# Reading a Nanobody Interface on a DUF192 Domain, Residue by Residue

Lys28 stands out on this target surface: a positive charge on a helix, with greasy neighbors such as Leu27 and the aromatic Phe23 and Phe32 close by. A binder here has to deal with a charge and an oily patch at the same time. The target is a DUF192 domain-containing protein from Bacillaceae, and the site also takes in loop residues, among them Met31, His51, Cys53 and Phe54.

Target sequence: MPKNSKLELNLTIPFTIKKANTFATRLKGLMFRKKPLIQEGLWITPCNSIHMCFMNFPIDVAFLNKNNQIVKLINNLQPWRFVAPVTDAYSVLELPAGVIEEFKLEIGQILDL

The binder is a nanobody, a single antibody domain that reaches its target mainly through three loops, CDR1, CDR2 and CDR3. Residues are numbered sequentially along each chain, not by an antibody scheme.

Starting nanobody: EVQLVESGGGLVQPGGSLRLSCAASGRTFSIFLVGWFRQAPGKGRELVASIFVEDGDTYYPDSVEGRFTISRDNAKRMVYLQMNSLRAEDTAVYYCAAGSGETPERPYQYWGQGTQVTVSS

Predicted starting complex, target first:
């Protein structure tokens, strides 16, 4: 039996996750939104980079491969910053700031989305 | 190959209102952001309103929030800036701008010639 049972292969975050999978919704993302995410997130696919233009609040970010496995995490990404394309990333999950620490998200975990 | 022409500028008293118009022509299929900027003498250009074309959602900096409203008329290819409760510090040249939004450093690629707004006390 695995010794690392706390490192779940399929982790579900108990938030409402909206999917952005059209050109316009991927471009818009969370732009112009005034209030922070509250128990919700945005799953942008396909996507391997992020820009925070016209954002009003920081977010936590998970970059995922095609199996929804975490390949990169960024805590508290600030407005008006951007992240260059991430190798092996296929999608991006934008979450409320603090969620990575709260749910102990780690590289290698697979998210149930 | 997008052209923007502003109109509606002028002289107005403090507390007054003015409506600016921006007529767009040319190949607008790649335009996802339209906005209004202003530039006071000796200062840089500053964004005062933006609209996302697909959903009509709007963005305002705190300096004009509640006083300025951006809107659009897609049938006429027009974007408007309604300016209420005008103050002396709103005196500036106002520019209409449009772009794709895909380049974070330069989200607006096309600019009008500007229209002068003067708020005289």
């Amino acid at each position: 039996m695995p010794k690392n049972s706390k490192l779940e292969l399929n982790l579900t975050i108990p938030f409402t996750i909206k999917k952005a999978n059209t050109f316009a919704t991927r471009l818009k993302g969370l732009m112009f939104r005034k209030k922070p995410l509250i128990q919700e997130g945005l799953w942008i696919t396909p996507c391997n980079s992020i820009h925070m233009c016209f954002m009003n609040f920081p977010i936590d970010v998970a970059f995922l491969n095609k199996n929804n496995q975490i390949v990169k995490l960024i805590n508290n990404l600030q407005p008006w910053r951007f992240v260059a394309p991430v190798t092996d990333a296929y999608s991006v999950l934008e979450l409320p700031a603090g969620v990575i620490e709260e749910f102990k998200l780690e590289i290698g975990q697979i998210l149930d989305l | 190959e997008v052209q923007l022409v502003e109109s509606g500028g002028g002289l107005v008293q403090p507390g007054g209102s003015l409506r600016l118009s921006c007529a767009a022509s040319g190949r607008t299929f790649s335009i996802f952001l339209v906005g209004w900027f202003r530039q006071a003498p000796g200062k840089g250009r500053e964004l005062v309103a933006s609209i996302f074309v697909e959903d009509g959602d709007t963005y305002y900096p705190d300096s004009v929030e509640g006083r300025f409203t951006i809107s659009r008329d897609n049938a006429k290819r027009m974007v408007y800036l309604q300016m209420n409760s005008l103050r002396a510090e709103d005196t500036a040249v106002y520019y209409c701008a449009a772009g794709s939004g895909e380049t974070p450093e330069r989200p607006y690629q096309y600019w009008g010639q500007g229209t002068q707004v003067t708020v005289s006390s």

All structures and outcomes here are computed: a structure prediction model's own confidence in the interface stands in for binding, and nothing has been measured in the lab.

In the starting model, the binder's Asp55 and Asp57, both in CDR2, form salt bridges with the target's Lys28. Phe32 in CDR1 and Phe52 in CDR2 cover the helix near Leu27, while Leu33, Tyr59 and Tyr108 gather around the target's Phe54. This design is the first incumbent. Each mutant is compared with the incumbent of the moment and takes its place only if it ranks better.

## The aromatic patch under CDR1 and CDR2

The first mutant carries four replacements: leucine 33 to tyrosine, aspartate 57 to asparagine, tyrosine 59 to arginine and tyrosine 108 to arginine. In the incumbent, Leu33 and Tyr108 rest against the target's Phe54, Tyr59 touches both Phe32 and Phe54, and Asp57 pairs with Lys28 while also touching Phe32. The mutant ranks worse, and the incumbent stays. The model finds no placement it trusts, so there are no new contacts to read. Removing a negative charge that faces Lys28 may contribute, but four simultaneous changes cannot be told apart.

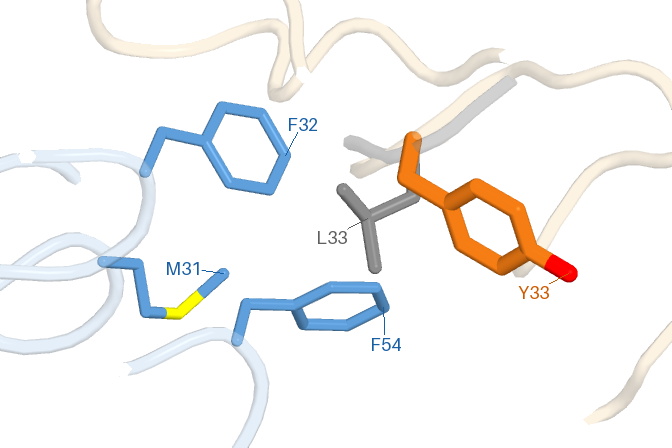
The binder's leucine 33 to tyrosine near the target's Met31, Phe32 and Phe54, with the old side chain in gray, the new one in orange and target residues in blue. Dashes in these pictures mark polar contacts in a single prediction; only those that persist from model to model count as bonds in the text.

Next comes a single replacement in CDR1, phenylalanine 32 to histidine. The binder's Phe32 lies against the target's Phe23 and Leu27. In silico the mutant draws level with the incumbent, which is therefore kept. His32 touches the same two target residues, though the binder's Glu102 lets go of Phe23. Histidine is also a flat aromatic ring, which probably explains why so little changes.

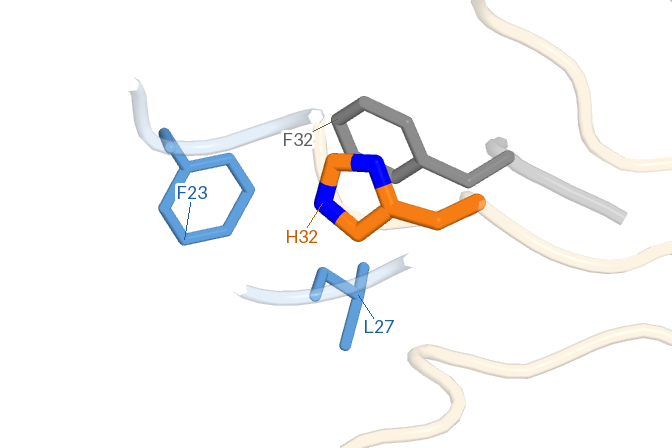
The binder's phenylalanine 32 to histidine, beside the target's Phe23 and Leu27.

In CDR2, serine 50 to aspartate alters a small residue that only grazes the target's Phe32. This mutant is predicted to bind worse, so the incumbent remains. No reliable arrangement emerges for Asp50. A likely reason is that a full negative charge is poorly matched to an aromatic neighbor.

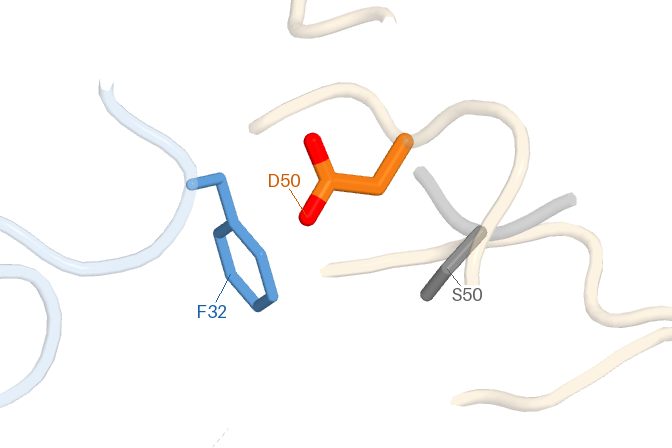
The binder's serine 50 to aspartate, near the target's Phe32.

Tyrosine 59 to methionine, also in CDR2, tests a residue that bridges the target's Phe32 and Phe54. The replacement is computed to be unfavorable, and the incumbent holds its place. Met59 has no dependable position in the model. Methionine is still hydrophobic, so the loss probably lies in what tyrosine has and methionine lacks: an aromatic ring and a polar hydroxyl.

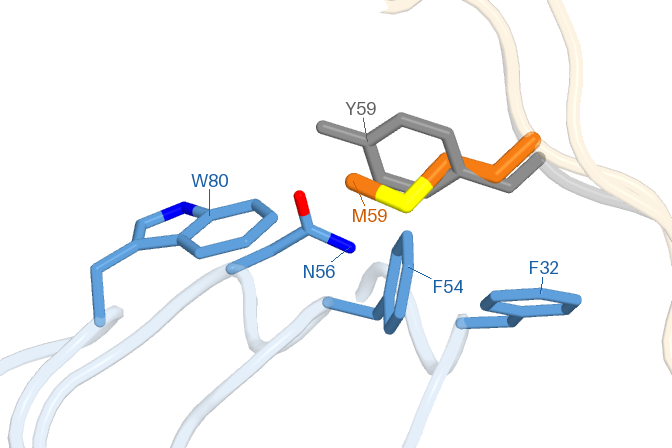
The binder's tyrosine 59 to methionine, near the target's Phe32 and Phe54.

## CDR3 meets the helix

Glycine 101 sits in CDR3 with light contact to the target's Leu27 and His51. Here it changes from glycine 101 to aspartate. The mutant scores below the incumbent, which is retained. The model does not settle on a pose for Asp101. Placing a charge beside oily Leu27 is a plausible cause.

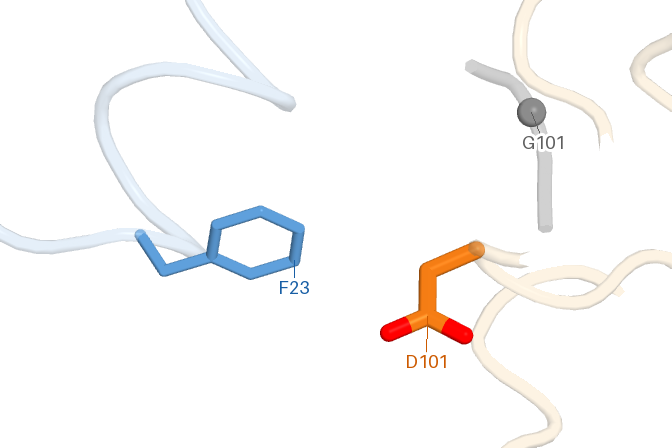
The binder's glycine 101 to aspartate, near the target's Phe23.

The following mutant combines phenylalanine 32 to glycine, serine 50 to threonine, glycine 101 to tyrosine and arginine 106 to proline. In the incumbent, the binder's Phe32 covers Phe23 and Leu27, Ser50 brushes Phe32, Gly101 lightly meets Leu27 and His51, and Arg106 has no lasting contact. The mutant outperforms the incumbent in silico and replaces it.

The whole pose shifts. Tyr101 now covers the target's Phe23, Ala24 and Leu27, while Gly32 keeps only a faint touch on Leu27. Thr50 rests on the target's Phe32, and Pro106 still makes no steady contact. Elsewhere, framework residues Phe37 and Leu47 reach Phe54 and Phe32, and Glu105 reaches His51. In exchange, Phe52 leaves Leu27, Asp57 leaves Phe32 and Tyr59 leaves Phe54. Tyr101 seems to take over the aromatic cover that Phe32 once gave the helix, but the gain belongs to the set, not to any one replacement.

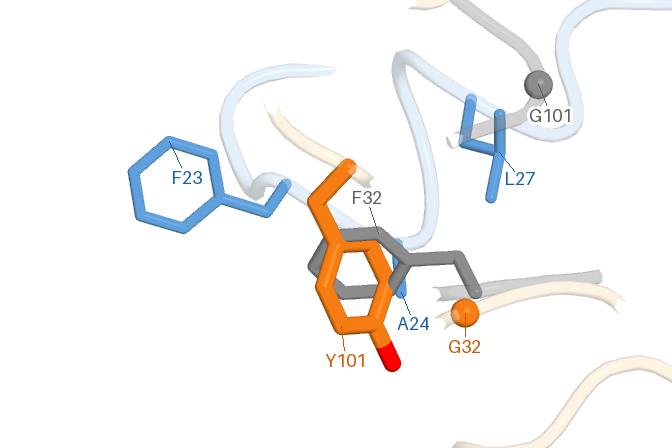
The binder's phenylalanine 32 to glycine and glycine 101 to tyrosine, around the target's Phe23, Ala24 and Leu27.

## CDR2 over Lys28

Two CDR2 residues change next: phenylalanine 52 to tyrosine and tyrosine 59 to leucine. Phe52 lies over the target's Lys28 and Phe32, and Tyr59 also leans on Phe32. The mutant ranks far worse, leaving the incumbent in place. Neither new side chain is placed with confidence. Leu59 gives up an aromatic ring beside Phe32, which may hurt, but the share due to Tyr52 is unknown.

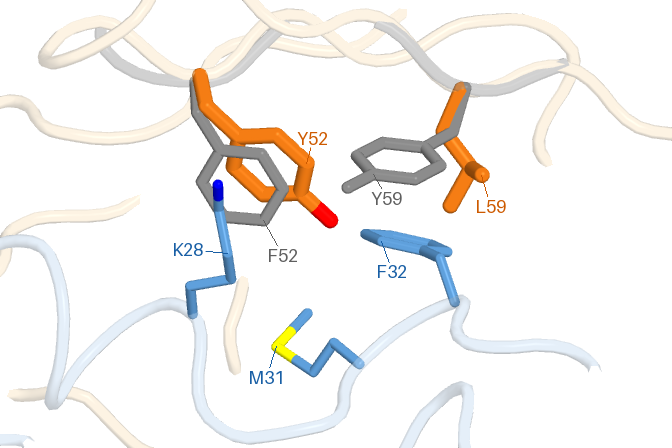
The binder's phenylalanine 52 to tyrosine and tyrosine 59 to leucine, near the target's Lys28, Met31 and Phe32.

Between those contact residues, valine 53 to threonine changes a side chain with no steady hold on the target. The mutant scores about even with the incumbent, which carries on. Thr53 makes no steady contact either, so a neutral result is what the model would be expected to give.

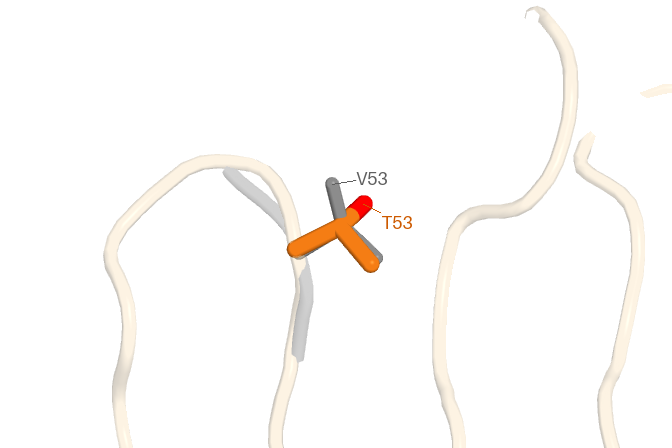
The binder's valine 53 to threonine, with no target residue close enough to be drawn.

Another mutant joins four replacements: phenylalanine 52 to leucine, aspartate 57 to glutamate, tyrosine 59 to glutamine and proline 104 to tryptophan. Phe52 covers Lys28 and Phe32, Asp57 holds its salt bridge to Lys28, Tyr59 rests on Phe32, and Pro104 in CDR3 lightly meets Leu27 and His51. The mutant is predicted to bind far worse, and the incumbent stays. No contact can be read with confidence. Two aromatic rings are lost near the target's Phe32, a likely handicap, though the bulky Trp104 and the longer Glu57 may matter just as much.

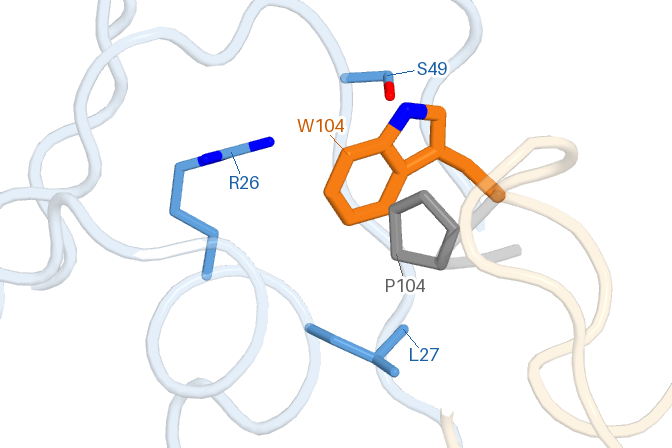
The binder's proline 104 to tryptophan, near the target's Arg26, Leu27 and Ser49.

Aspartate 55 to leucine is a single replacement at one of the two CDR2 residues paired with Lys28. It gives up a salt bridge for a neutral, greasy side chain. The change is computed to be favorable, and the mutant becomes the incumbent. Leu55 now rests against the target's Ala24 and Lys28, and the binder's Phe52 gains Leu27 and Met31. Because Asp57 still pairs with Lys28, the second acid may have been dispensable, and a hydrophobic side chain suits Ala24 better.

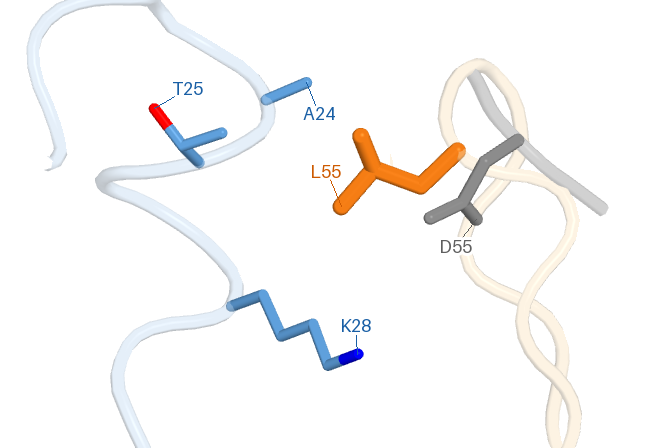
The binder's aspartate 55 to leucine, near the target's Ala24, Thr25 and Lys28.

## The neighborhood of Phe54 and Met31

Tyrosine 108 to arginine returns, this time alone. Tyr108, near the end of CDR3, lies against the target's Phe54. The mutant underperforms the incumbent by a wide margin in silico, so nothing is carried forward. Arg108 has no trustworthy position. Exchanging an aromatic ring for a charged chain beside Phe54 is the probable fault.

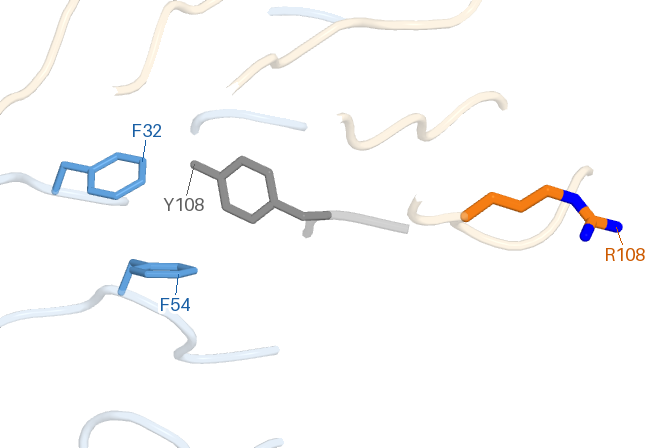
The binder's tyrosine 108 to arginine, near the target's Phe32 and Phe54.

Leucine 33 to serine, in CDR1, also stands alone. Since the pose shifted, Leu33 only skims the target's Leu27 and Met31. The mutant ranks far worse, and the incumbent is kept. Ser33 cannot be placed reliably. Serine is smaller and more polar, a poor exchange near two oily residues, although such slight contacts do not fully account for so large a drop.

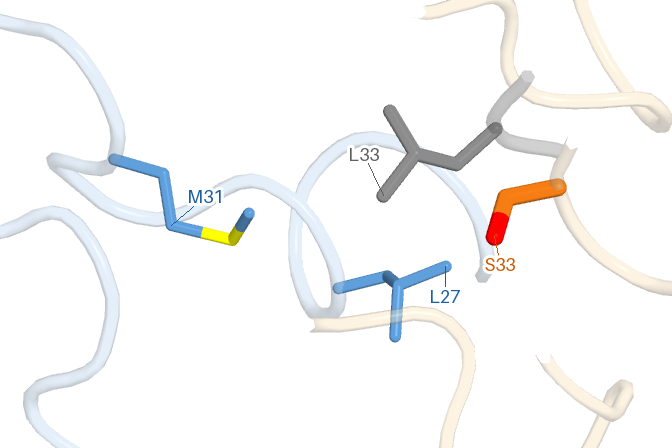
The binder's leucine 33 to serine, near the target's Leu27 and Met31.

## CDR2 and CDR3 around the helix

Four replacements now span both loops: phenylalanine 52 to methionine, glutamate 54 to arginine, leucine 55 to phenylalanine and tyrosine 101 to histidine. Phe52 covers the target's Leu27, Lys28, Met31 and Phe32; Glu54 grazes Ala24; Leu55 rests on Ala24 and Lys28; and Tyr101 spans Phe23, Ala24 and Leu27. The mutant scores far below the incumbent, which remains. None of the four has a credible new position. Arg54 adds a positive charge in the region of Lys28, a possible source of repulsion, but the damage cannot be assigned.

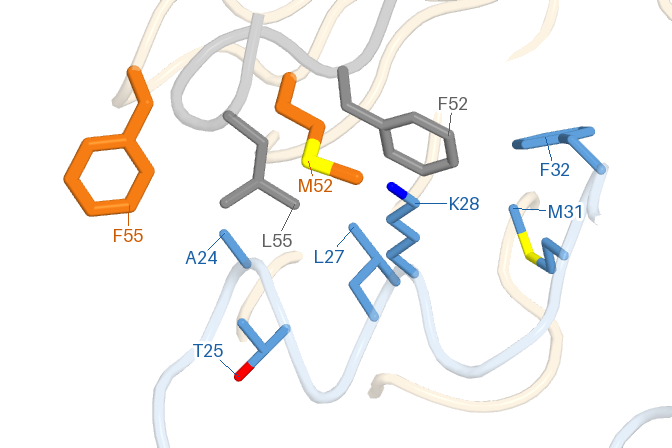
The binder's phenylalanine 52 to methionine and leucine 55 to phenylalanine, around the target's Ala24, Leu27, Lys28 and Phe32.

Within CDR3, glycine 99 to serine is paired with glutamate 105 to valine. Gly99 has no steady contact, while Glu105 touches the target's His51 and Phe82. The pair is predicted to bind better and becomes the incumbent. Val105 keeps both neighbors, and Ser99 lightly meets Leu27. The binder's Phe52 drops Leu27, and a hydrogen bond from the backbone of Pro104 to His51 disappears. An uncharged, hydrophobic valine probably suits Phe82 better than glutamate does, but the two replacements are never tested apart.

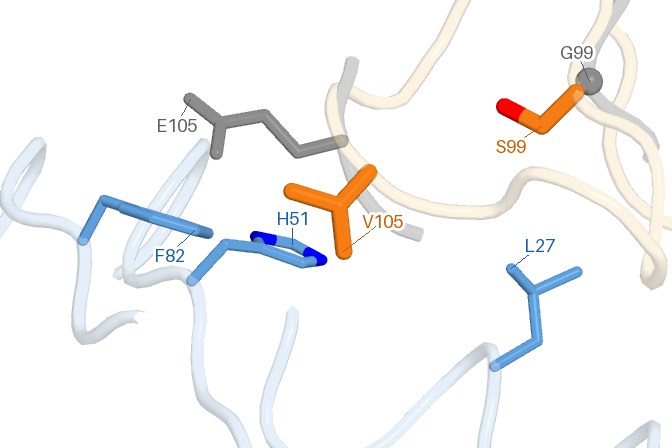
The binder's glycine 99 to serine and glutamate 105 to valine, near the target's Leu27, His51 and Phe82.

The next mutant combines leucine 55 to isoleucine, aspartate 57 to asparagine, valine 105 to methionine and proline 107 to leucine. Leu55 touches Ala24 and Lys28, Asp57 bridges to Lys28, Val105 meets His51 and Phe82, and Pro107 touches Met31, His51, Cys53 and Phe54. The mutant is computed to be strongly unfavorable, and the incumbent stands. The model commits to no new contacts. Asn57 cannot replace the charge that faces Lys28, which may explain part of the loss; the rest stays unresolved.

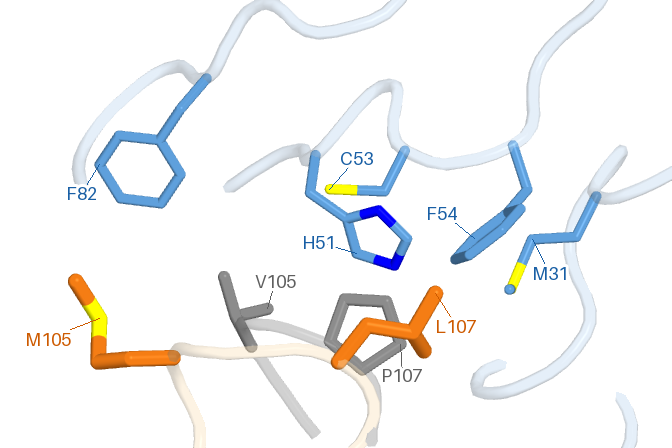
The binder's valine 105 to methionine and proline 107 to leucine, near the target's Met31, His51, Phe54 and Phe82.

Phenylalanine 52 to tryptophan, glutamate 54 to aspartate, leucine 55 to phenylalanine and serine 100 to alanine come together next. Phe52 covers Lys28, Met31 and Phe32, Glu54 touches Ala24, Leu55 rests on Ala24 and Lys28, and Ser100 grazes Leu27. The mutant ranks far worse, so the incumbent continues. No placement is reliable. Trp52 and Phe55 are both bulkier than the residues they replace and may crowd the helix, but the set does not show which one matters.

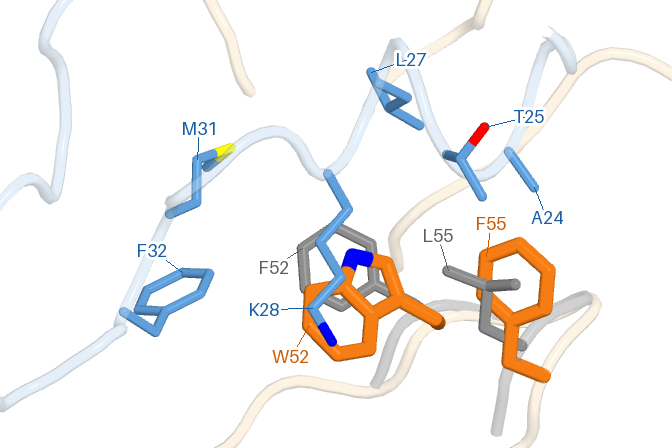
The binder's phenylalanine 52 to tryptophan and leucine 55 to phenylalanine, around the target's Ala24, Lys28, Met31 and Phe32.

Another set holds glutamate 54 to glycine, tyrosine 101 to threonine, valine 105 to glutamate and proline 107 to leucine. Glu54 touches Ala24, Tyr101 spans Phe23, Ala24 and Leu27, Val105 meets His51 and Phe82, and Pro107 contacts Met31, His51, Cys53 and Phe54. The mutant falls far below the incumbent in silico, and the incumbent is unchanged. Again no new contacts can be trusted. Thr101 lacks the aromatic ring that covers the helix, a plausible part of the loss, though the other three replacements blur the picture.

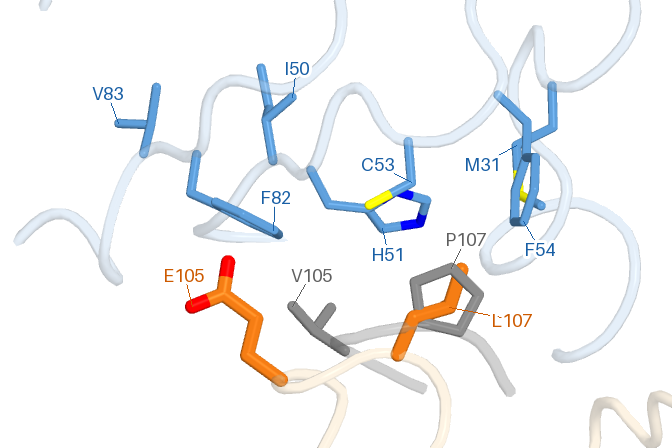
The binder's valine 105 to glutamate and proline 107 to leucine, near the target's His51, Cys53, Phe54 and Phe82.

## The CDR3 bend beside His51

Proline 104 to glycine is a single replacement in CDR3, where Pro104 has only slight contact with the target's Leu27 and His51. The mutant outranks the incumbent and takes its place. The backbone of Gly104 now hydrogen-bonds to the target's Ser49. The binder's Phe52 regains Leu27 and Thr103 reaches Cys47, while Val105 leaves His51. Glycine has no side chain, which may give the loop room to make these contacts.

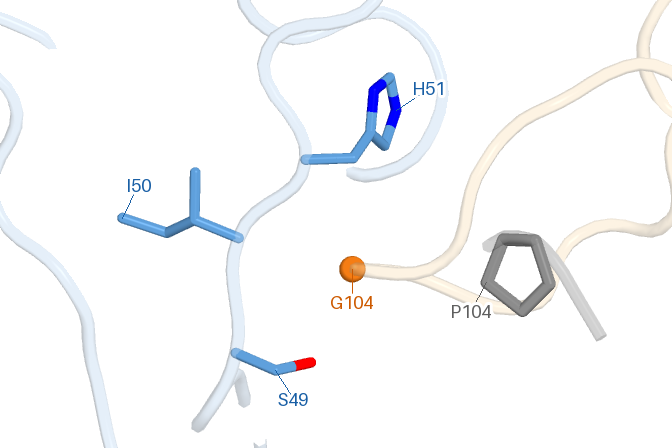
The binder's proline 104 to glycine, near the target's Ser49, Ile50 and His51.

## The final design

This last mutant is the overall best and is predicted to bind far better than the starting nanobody. It carries Gly32, Thr50, Leu55, Ser99, Tyr101, Gly104, Val105 and Pro106.

Final nanobody: EVQLVESGGGLVQPGGSLRLSCAASGRTFSIGLVGWFRQAPGKGRELVATIFVELGDTYYPDSVEGRFTISRDNAKRMVYLQMNSLRAEDTAVYYCAASSYETGVPPYQYWGQGTQVTVSS

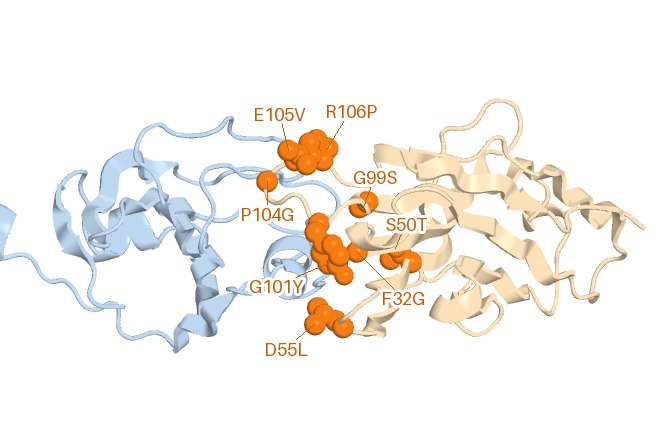
The whole final complex, with the target in pale blue, the binder in pale orange and the side chains that differ from the start as orange spheres.

## What this target wants from a binder

The predictions favor a mostly hydrophobic, aromatic-rich surface with one well-placed negative charge. Over the helix, that means Tyr101 against Phe23, Ala24 and Leu27, and Phe52 across Leu27, Lys28, Met31 and Phe32. Every mutant that alters either residue in this pose ranks far worse, but always alongside other replacements, so the preference is suggestive.

For Lys28, the favored arrangement is Asp57 for the charge and Leu55 for greasy contact. The gain from Leu55 is isolated. Asparagine and glutamate at 57, and isoleucine and phenylalanine at 55, appear only in losing combinations.

Around Phe32 and Phe54, the predictions favor tyrosine at 59 and 108. Methionine at 59 and arginine at 108 each rank worse alone. Leucine is favored at 33, where serine alone is costly. Threonine at 50 arrives within a winning set, while aspartate there is unfavorable by itself.

In the rest of CDR3, glycine at 104 is favored on its own evidence. Valine at 105 looks suitable beside Phe82, but it arrives with Ser99. Pro107 touches several target residues, and leucine there appears only in losing sets.

What to avoid, on these predictions, is a charge set against the oily patch, as with aspartate at 50 or 101 and arginine at 108, or the loss of a ring or greasy side chain that covers it. Position 32 is more forgiving: histidine is neutral, and glycine is tolerated once Tyr101 is present.